A minibinder against 5-formyltetrahydrofolate cyclo-ligase

The starting design was a 72-residue minibinder that rested its first helix against 5-formyltetrahydrofolate cyclo-ligase from an Actinomycetota bacterium. All structures here were predicted, and every verdict on binding was computed from them rather than measured.

The starting binder: NIEKEKALIYLNYGRVDAPGQFNTMIEDYEEMKAKGEGLSAEEIQAIIDTLKELKVATDEALKEAIEAVEAL

The target: MTPNKSVLRETAKIRRTKRTSSPPTPELIEYLKIKYPNQSKIGCYLNKMGEVSTKELISELASSYQLYGPTVQGQTLIWRKIDNSFQLGPFQIPEPTSEITIEASSLQCFILPALAVDLNGTRLGFGAGYFDRNLMNVQAEKIVLVHEEDVLTYIPQEPHDVSIDLIATESRLIKTNNQTVHN

Predicted complex (target, then binder):
Amino acid sequence: MTPNKSVLRETAKIRRTKRTSSPPTPELIEYLKIKYPNQSKIGCYLNKMGEVSTKELISELASSYQLYGPTVQGQTLIWRKIDNSFQLGPFQIPEPTSEITIEASSLQCFILPALAVDLNGTRLGFGAGYFDRNLMNVQAEKIVLVHEEDVLTYIPQEPHDVSIDLIATESRLIKTNNQTVHN
Amino acid sequence: NIEKEKALIYLNYGRVDAPGQFNTMIEDYEEMKAKGEGLSAEEIQAIIDTLKELKVATDEALKEAIEAVEAL
Repeated sequence: MTPNKSVLRETAKIRRTKRTSSPPTPELIEYLKIKYPNQSKIGCYLNKMGEVSTKELISELASSYQLYGPTVQGQTLIWRKIDNSFQLGPFQIPEPTSEITIEASSLQCFILPALAVDLNGTRLGFGAGYFDRNLMNVQAEKIVLVHEEDVLTYIPQEPHDVSIDLIATESRLIKTNNQTVHN
Repeated sequence: NIEKEKALIYLNYGRVDAPGQFNTMIEDYEEMKAKGEGLSAEEIQAIIDTLKELKVATDEALKEAIEAVEAL
């Protein structure tokens, strides 16, 4: 019997309460610098407790790229430029404070959170669908950060779920569709 | 300079991230105390008080580090 997404979310949330956040593998920064020219526009989440930490990643990438962070506003998702000014938003998630925003379709790469992901690129989010709606018609590369234990064998896919191209864990990069990126 | 900018982003992010993490832990222990299972209320309150002290100390340390970087 294949568990439904609600069961998978609850199981993943329990795992999150039992760990300390780690940054992603340093190989991710190397990957980005090879693939994306300087000043490319990259969307990157700011982590909540239990997610892969983006503090180190953001500080390293900000000198090379124009970074934008997601902010939830009602039912919409707004990408705000990341500079050195932050505030603590709802649900204890850091937010950028810049008034400079960008449309998701203008970002060249996305670094996204998840509760879990599978090797086919199915992402398990928190259930509210903010990224799925915002990114539905956006073709840019989608990279998800998860801890290794949250790479699952199977997650039920629904229509309009955002598909993941690359998984970065604390240990490695994994190209989805049963390929592992080691370089 | 680039290294100063990196350091300021790291520290300013950390200064809002750290209290968010402490708040989450405090909320979890407050819920545990309200449910009355496991540790005694006094033991849980001692943990909460320690987390509040660490939250303040962490904020002060990060503020000092930011000021030191800004002065470079």

The binder's Lys6, Ile9 and Tyr10 lay along a target helix, while Asn12 and Val16 leaned on the region around the target's Phe86. Tyr13 sat between these surfaces. Farther along, the binder's Gln21, Thr24 and Met25 met the target's Met49, and Asn23 hydrogen-bonded to the target's Gln92. Each variant was made from the best design so far, the incumbent, and compared with it.

1. The first variant put alanine in place of Tyr13 and leucine in place of Val16. The tyrosine had packed against the target's Leu46, Thr54, Lys55, Ile58, Phe86 and Pro94 and hydrogen-bonded to Asn47 and Thr54; the valine had touched Phe86, Gln87 and Pro94. Computed binding fell sharply, and no reliable pose emerged. Removing so well connected a ring was the likelier cause, though the leucine may have contributed.

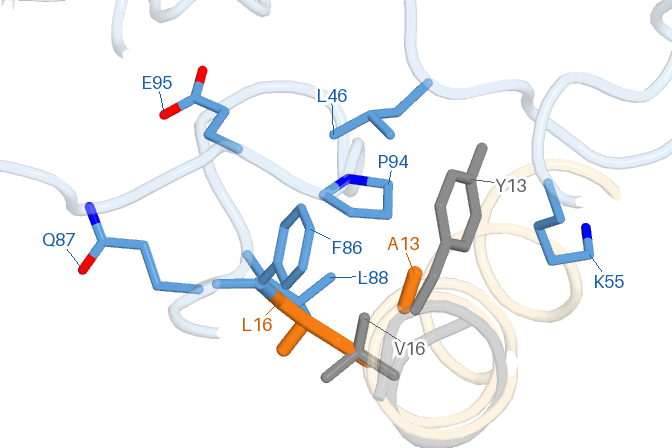
Alanine for Tyr13 and leucine for Val16 near the target's Leu46, Lys55, Phe86 and Pro94, with old side chains gray, new ones orange and target residues blue. Each close-up shows one of several predicted models, with close polar atoms joined by dashes; the description keeps to bonds found in a majority of the models.

2. Aspartate went in place of Tyr13, with tyrosine in place of Glu27, which had only grazed the target's Gln92. This was a far poorer predicted binder, with no dependable placement. A short, charged side chain probably could not replace a ring among the target's Leu46, Ile58 and Phe86.

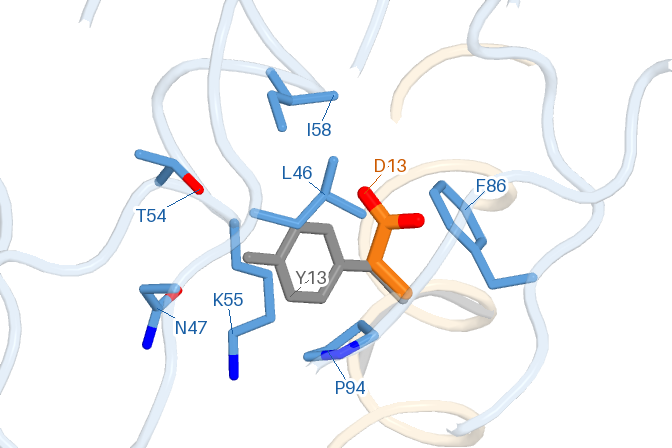
Aspartate for Tyr13, overlaid on the incumbent's pose, among the target's Leu46, Asn47, Thr54, Ile58 and Phe86.

3. Aspartate in place of Tyr13 was next paired with histidine in place of Lys6, which had formed a salt bridge with the target's Glu60. Predicted affinity was much lower, and the pose uncertain. The swap shared with the previous variant pointed to Tyr13, although mostly neutral histidine would also be a weak partner for Glu60.

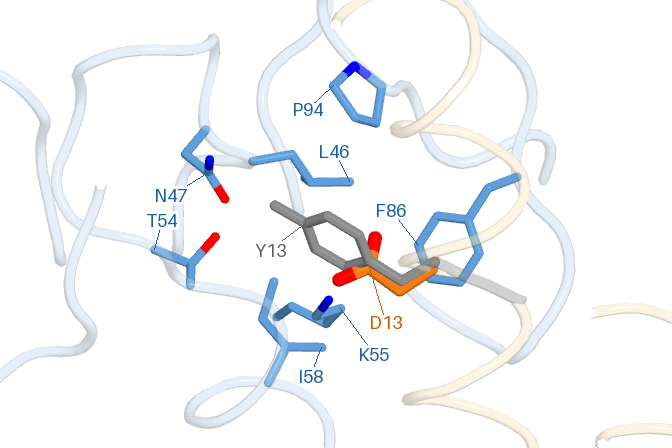
Aspartate for Tyr13, set on the incumbent's pose, beside the target's Asn47, Thr54, Lys55 and Pro94.

4. Phenylalanine went in place of both Leu8 and Tyr10. The leucine had brushed the target's Asn84, and the tyrosine had lain across Lys55, Glu56 and Ser59. The pair was predicted to destabilize the complex severely, leaving no trustworthy pose. Perhaps that polar surface favored the tyrosine hydroxyl, or a ring at position 8 was too bulky; the effects could not be separated.

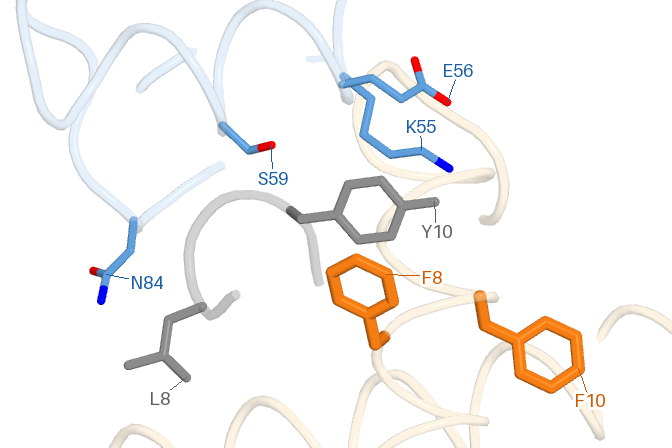
Phenylalanines for Tyr10 and Leu8, overlaid on the incumbent's pose, near the target's Lys55, Glu56, Ser59 and Asn84.

5. This variant had lysine in place of Ile9 and arginine in place of Tyr13. The isoleucine had nestled against the target's Ser59, Asn84 and Phe86, the last shared with the tyrosine. Computed binding dropped steeply, and the binder could not be placed with confidence. Two positive charges plausibly suited this partly hydrophobic patch badly, especially with the target's Lys55 nearby.

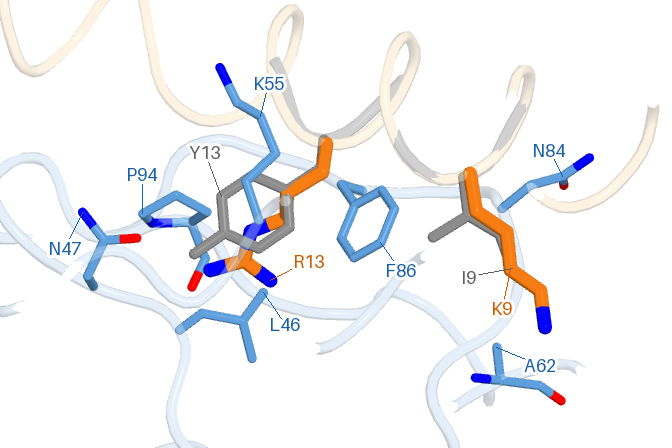
Arginine for Tyr13 and lysine for Ile9, set on the incumbent's pose, near the target's Leu46, Lys55, Asn84 and Phe86.

6. Arginine went in place of Ile9, by the target's Phe86, and in place of Asp17, which had rested on Pro94. The result was a much poorer predicted binder without a credible pose. Both charged replacements for Ile9 had now fared badly, suggesting a need for hydrophobic packing, though neither came alone.

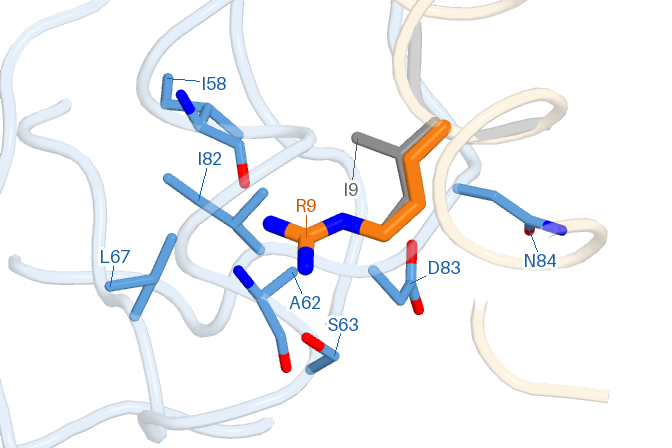
Arginine for Ile9, overlaid on the incumbent's pose, near the target's Ile58, Ala62, Asp83 and Asn84.

7. A single swap put lysine in place of Glu30, a first-helix residue with no lasting target contact. Predicted affinity was far lower, and no reliable pose remained, so the starting design was still the incumbent. The contacts did not explain this result.

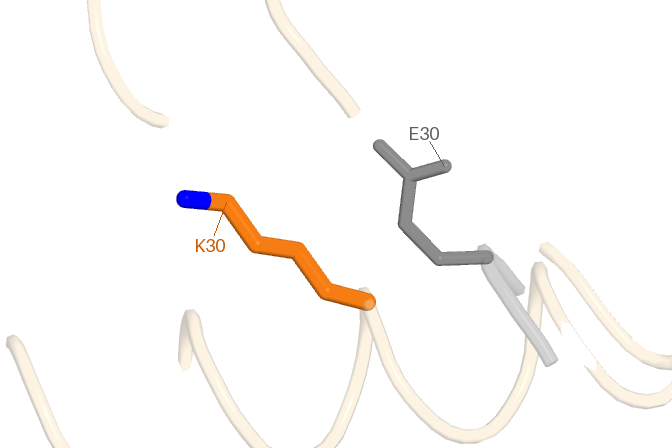
Lysine for Glu30, set on the incumbent's pose, with no target residue close enough to draw.

8. Methionine went in place of Val16, which had touched the target's Phe86, Gln87 and Pro94, and serine in place of Asp17, also on Pro94. Computed binding went up, and this variant became the incumbent. Met16 packed against Phe86 and Pro94, while Ser17 stayed on Pro94. Elsewhere, the binder's Lys6 added packing against Glu60, and its Met25 left the target's Met49. Flexible methionine may have fitted the hydrophobic surface better, but the credit belonged to the pair.

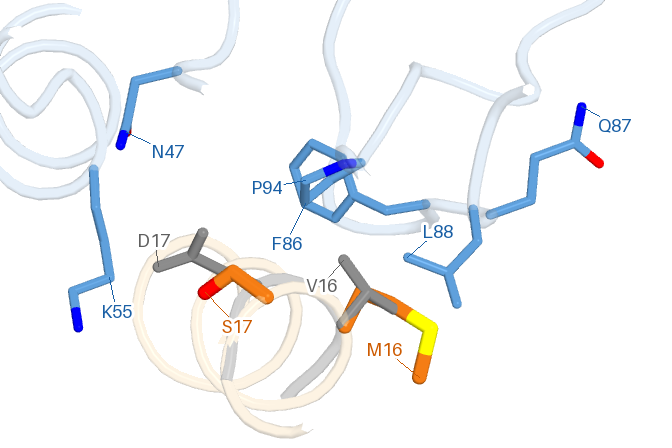
Methionine for Val16 and serine for Asp17, near the target's Phe86, Gln87, Leu88 and Pro94.

9. Leucine went in place of Ile2, which had skimmed the target's Ser63, and methionine in place of Lys6. That lysine had packed and formed a salt bridge with Glu60, besides making a backbone hydrogen bond to Ser59. These swaps were predicted to destabilize the complex greatly, and the pose became unreliable. Methionine has a similar length but no charge, so the missing salt bridge was the natural suspect.

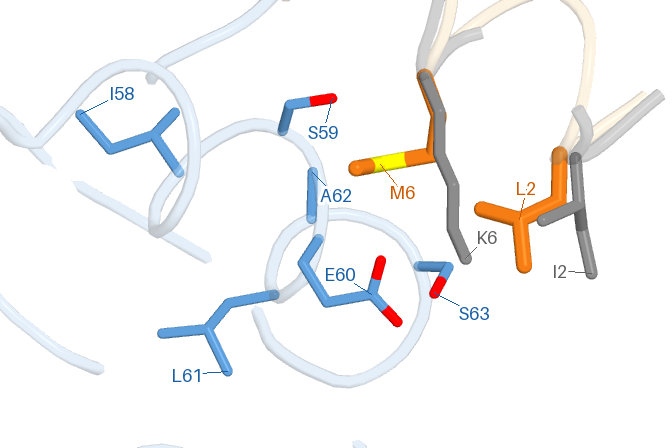
Methionine for Lys6 and leucine for Ile2, overlaid on the incumbent's pose, near the target's Ser59, Glu60 and Ser63.

10. On the binder's second helix, tyrosine went in place of Leu62, which had made no consistent contact with the target. This was a better predicted binder, and it took over as the incumbent. Tyr62 only brushed the target's Lys55, while the binder's Asn23 gained packing against Gln92 and Met25 returned to Met49. The benefit came from this one swap, but may have been indirect, through a small adjustment of the first helix.

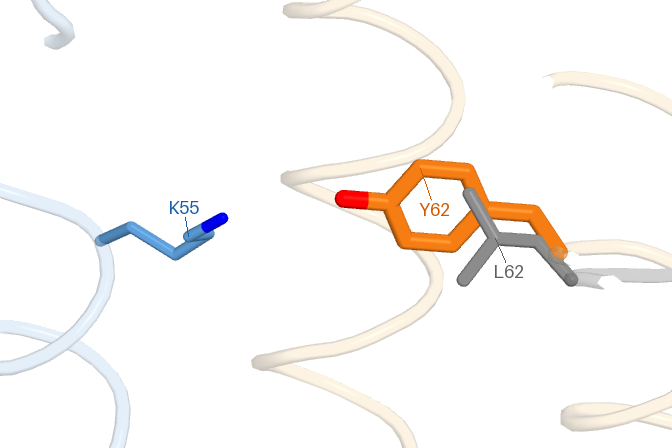
Tyrosine for Leu62, beside the target's Lys55.

11. Asparagine went in place of Tyr10, which had covered the target's Lys55, Glu56 and Ser59, and phenylalanine in place of Ser17, by then only lightly touching Pro94. Computed binding went down a long way. Asn10 scarcely reached Lys55 and Ser59, and Phe17 merely grazed Asn47, Lys48 and Met49. The binder's Ile2 and Ile9 gained packing, but Tyr13 lost Pro94, and Lys6 and Asn23 lost their hydrogen bonds to Ser59 and Gln92. The smaller residue at position 10 and the bulkier one at 17 may together have shifted the helix.

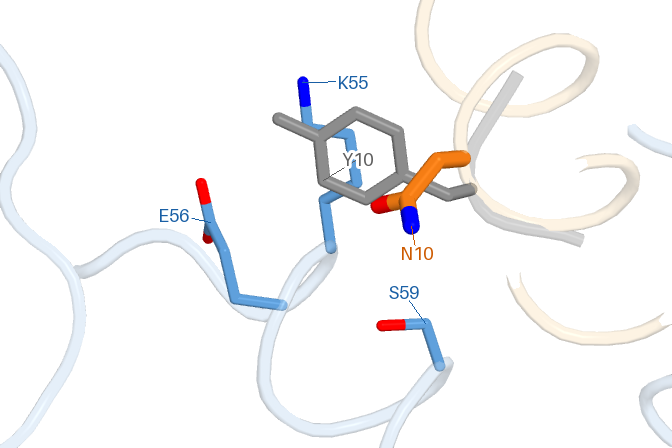
Asparagine for Tyr10, facing the target's Lys55, Glu56 and Ser59.

12. Glutamate went in place of both Ser17, at the edge of the target's Pro94, and Pro19, which had packed against Leu88. Predicted affinity was higher, and both swaps passed into a new incumbent. Glu17 hydrogen-bonded to Asn47 and formed a salt bridge with Lys55. Glu19 kept the Leu88 contact, and the binder's Ile9 gained packing against Phe86. One carbon longer than the original aspartate, Glu17 apparently reached partners that the shorter acid had missed, though it was never tested without Glu19.

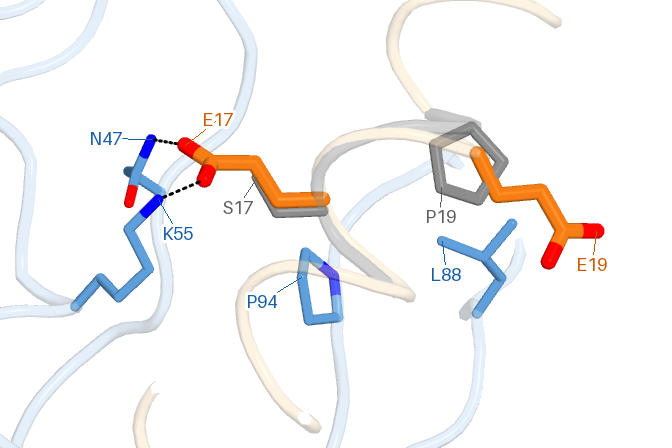
Glutamates for Ser17 and Pro19, near the target's Asn47, Lys55, Leu88 and Pro94.

13. Asparagine went in place of Tyr29, which had no regular contact with the target. Computed binding was essentially unchanged, and the incumbent stayed. Asn29 also made no lasting contact, consistent with a position outside the interface.

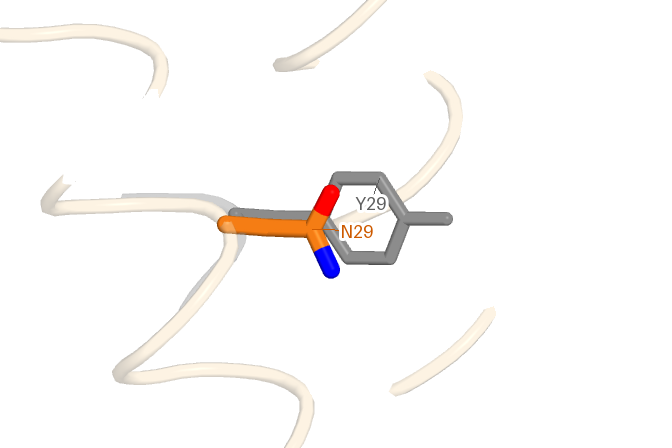
Asparagine for Tyr29, with no target residue near enough to draw.

14. This variant put aspartate in place of Tyr10, on the target's Lys55, Glu56 and Ser59, and lysine in place of Met16, which now spanned Phe86, Gln87, Leu88 and Pro94. It was a far poorer predicted binder and had no dependable pose. Either swap could have been responsible: one brought an acid near Glu56, and the other put a charge on a largely hydrophobic surface.

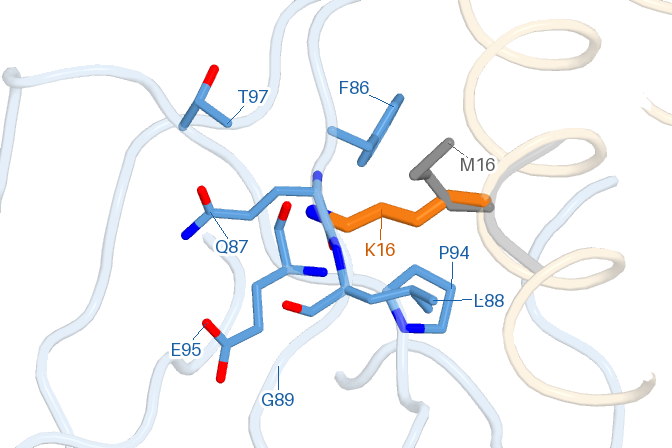
Lysine for Met16, set on the incumbent's pose, near the target's Phe86, Gln87, Leu88 and Pro94.

15. Aspartate went in place of Asn12, which had packed against the target's Asn84 and Phe86 and hydrogen-bonded to the backbone of Asn84. This lone swap was predicted to destabilize the complex strongly, with no convincing pose left. The two side chains are almost the same shape, so the likely cause was trading a neutral hydrogen-bond donor for a negative charge.

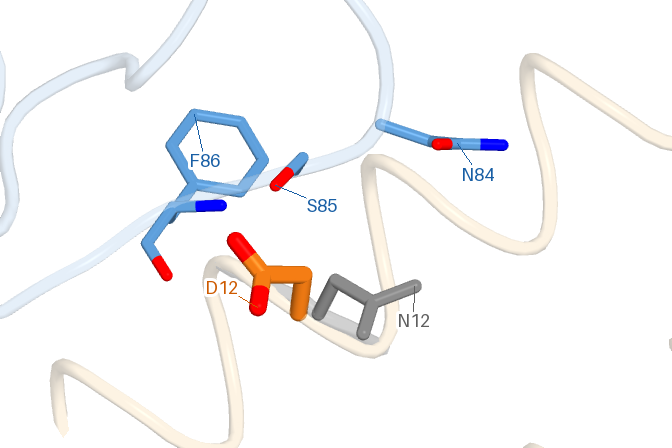
Aspartate for Asn12, overlaid on the incumbent's pose, beside the target's Asn84, Ser85 and Phe86.

16. Histidine went in place of Glu5, which had just touched the target's Asn84, and glutamate in place of Asn12, that residue's hydrogen-bond partner. Predicted affinity was much lower, and the placement uncertain. Like aspartate, glutamate lacks an amide to donate a hydrogen bond, which fitted the same explanation, although the histidine could not be ruled out.

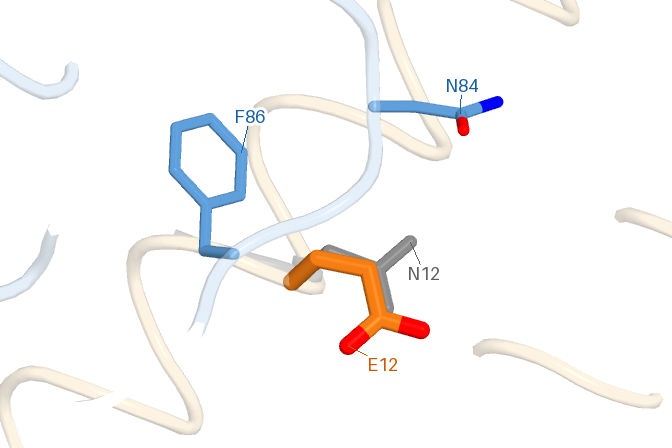
Glutamate for Asn12, set on the incumbent's pose, beside the target's Asn84 and Phe86.

The best design overall was variant 12, a far better predicted binder than the start, with a confidently modelled interface. It carried methionine in place of Val16, glutamate in place of both Asp17 and Pro19, and tyrosine in place of Leu62.

Its sequence: NIEKEKALIYLNYGRMEAEGQFNTMIEDYEEMKAKGEGLSAEEIQAIIDTLKELKVATDEAYKEAIEAVEAL

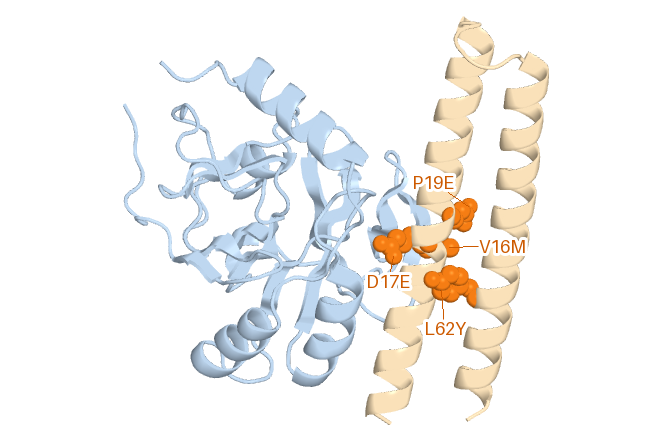
The whole final complex, with the target pale blue, the binder pale orange and the side chains that differ from the start as orange spheres.

The predictions favored a binder helix with Tyr13 at its center, offering a ring to the target's Leu46, Ile58, Phe86 and Pro94 and hydrogen bonds to Asn47 and Thr54. Around it they favored hydrophobic Ile9 and Met16 against Phe86, Tyr10 across the target helix, and a neutral amide at position 12 for the backbone of Asn84. Charges suited places with an opposite partner: the binder's Lys6 with the target's Glu60, and its Glu17 with Lys55. Tyrosine at binder position 62 also raised computed binding, despite little direct contact.

The clearest things to avoid, each tested alone, were aspartate at binder position 12 and, for reasons unknown, lysine at 30. The predictions also went against replacing Tyr13 or Tyr10, removing the lysine at 6, and placing positive charge at 9 or 16, though those lessons rested on paired swaps.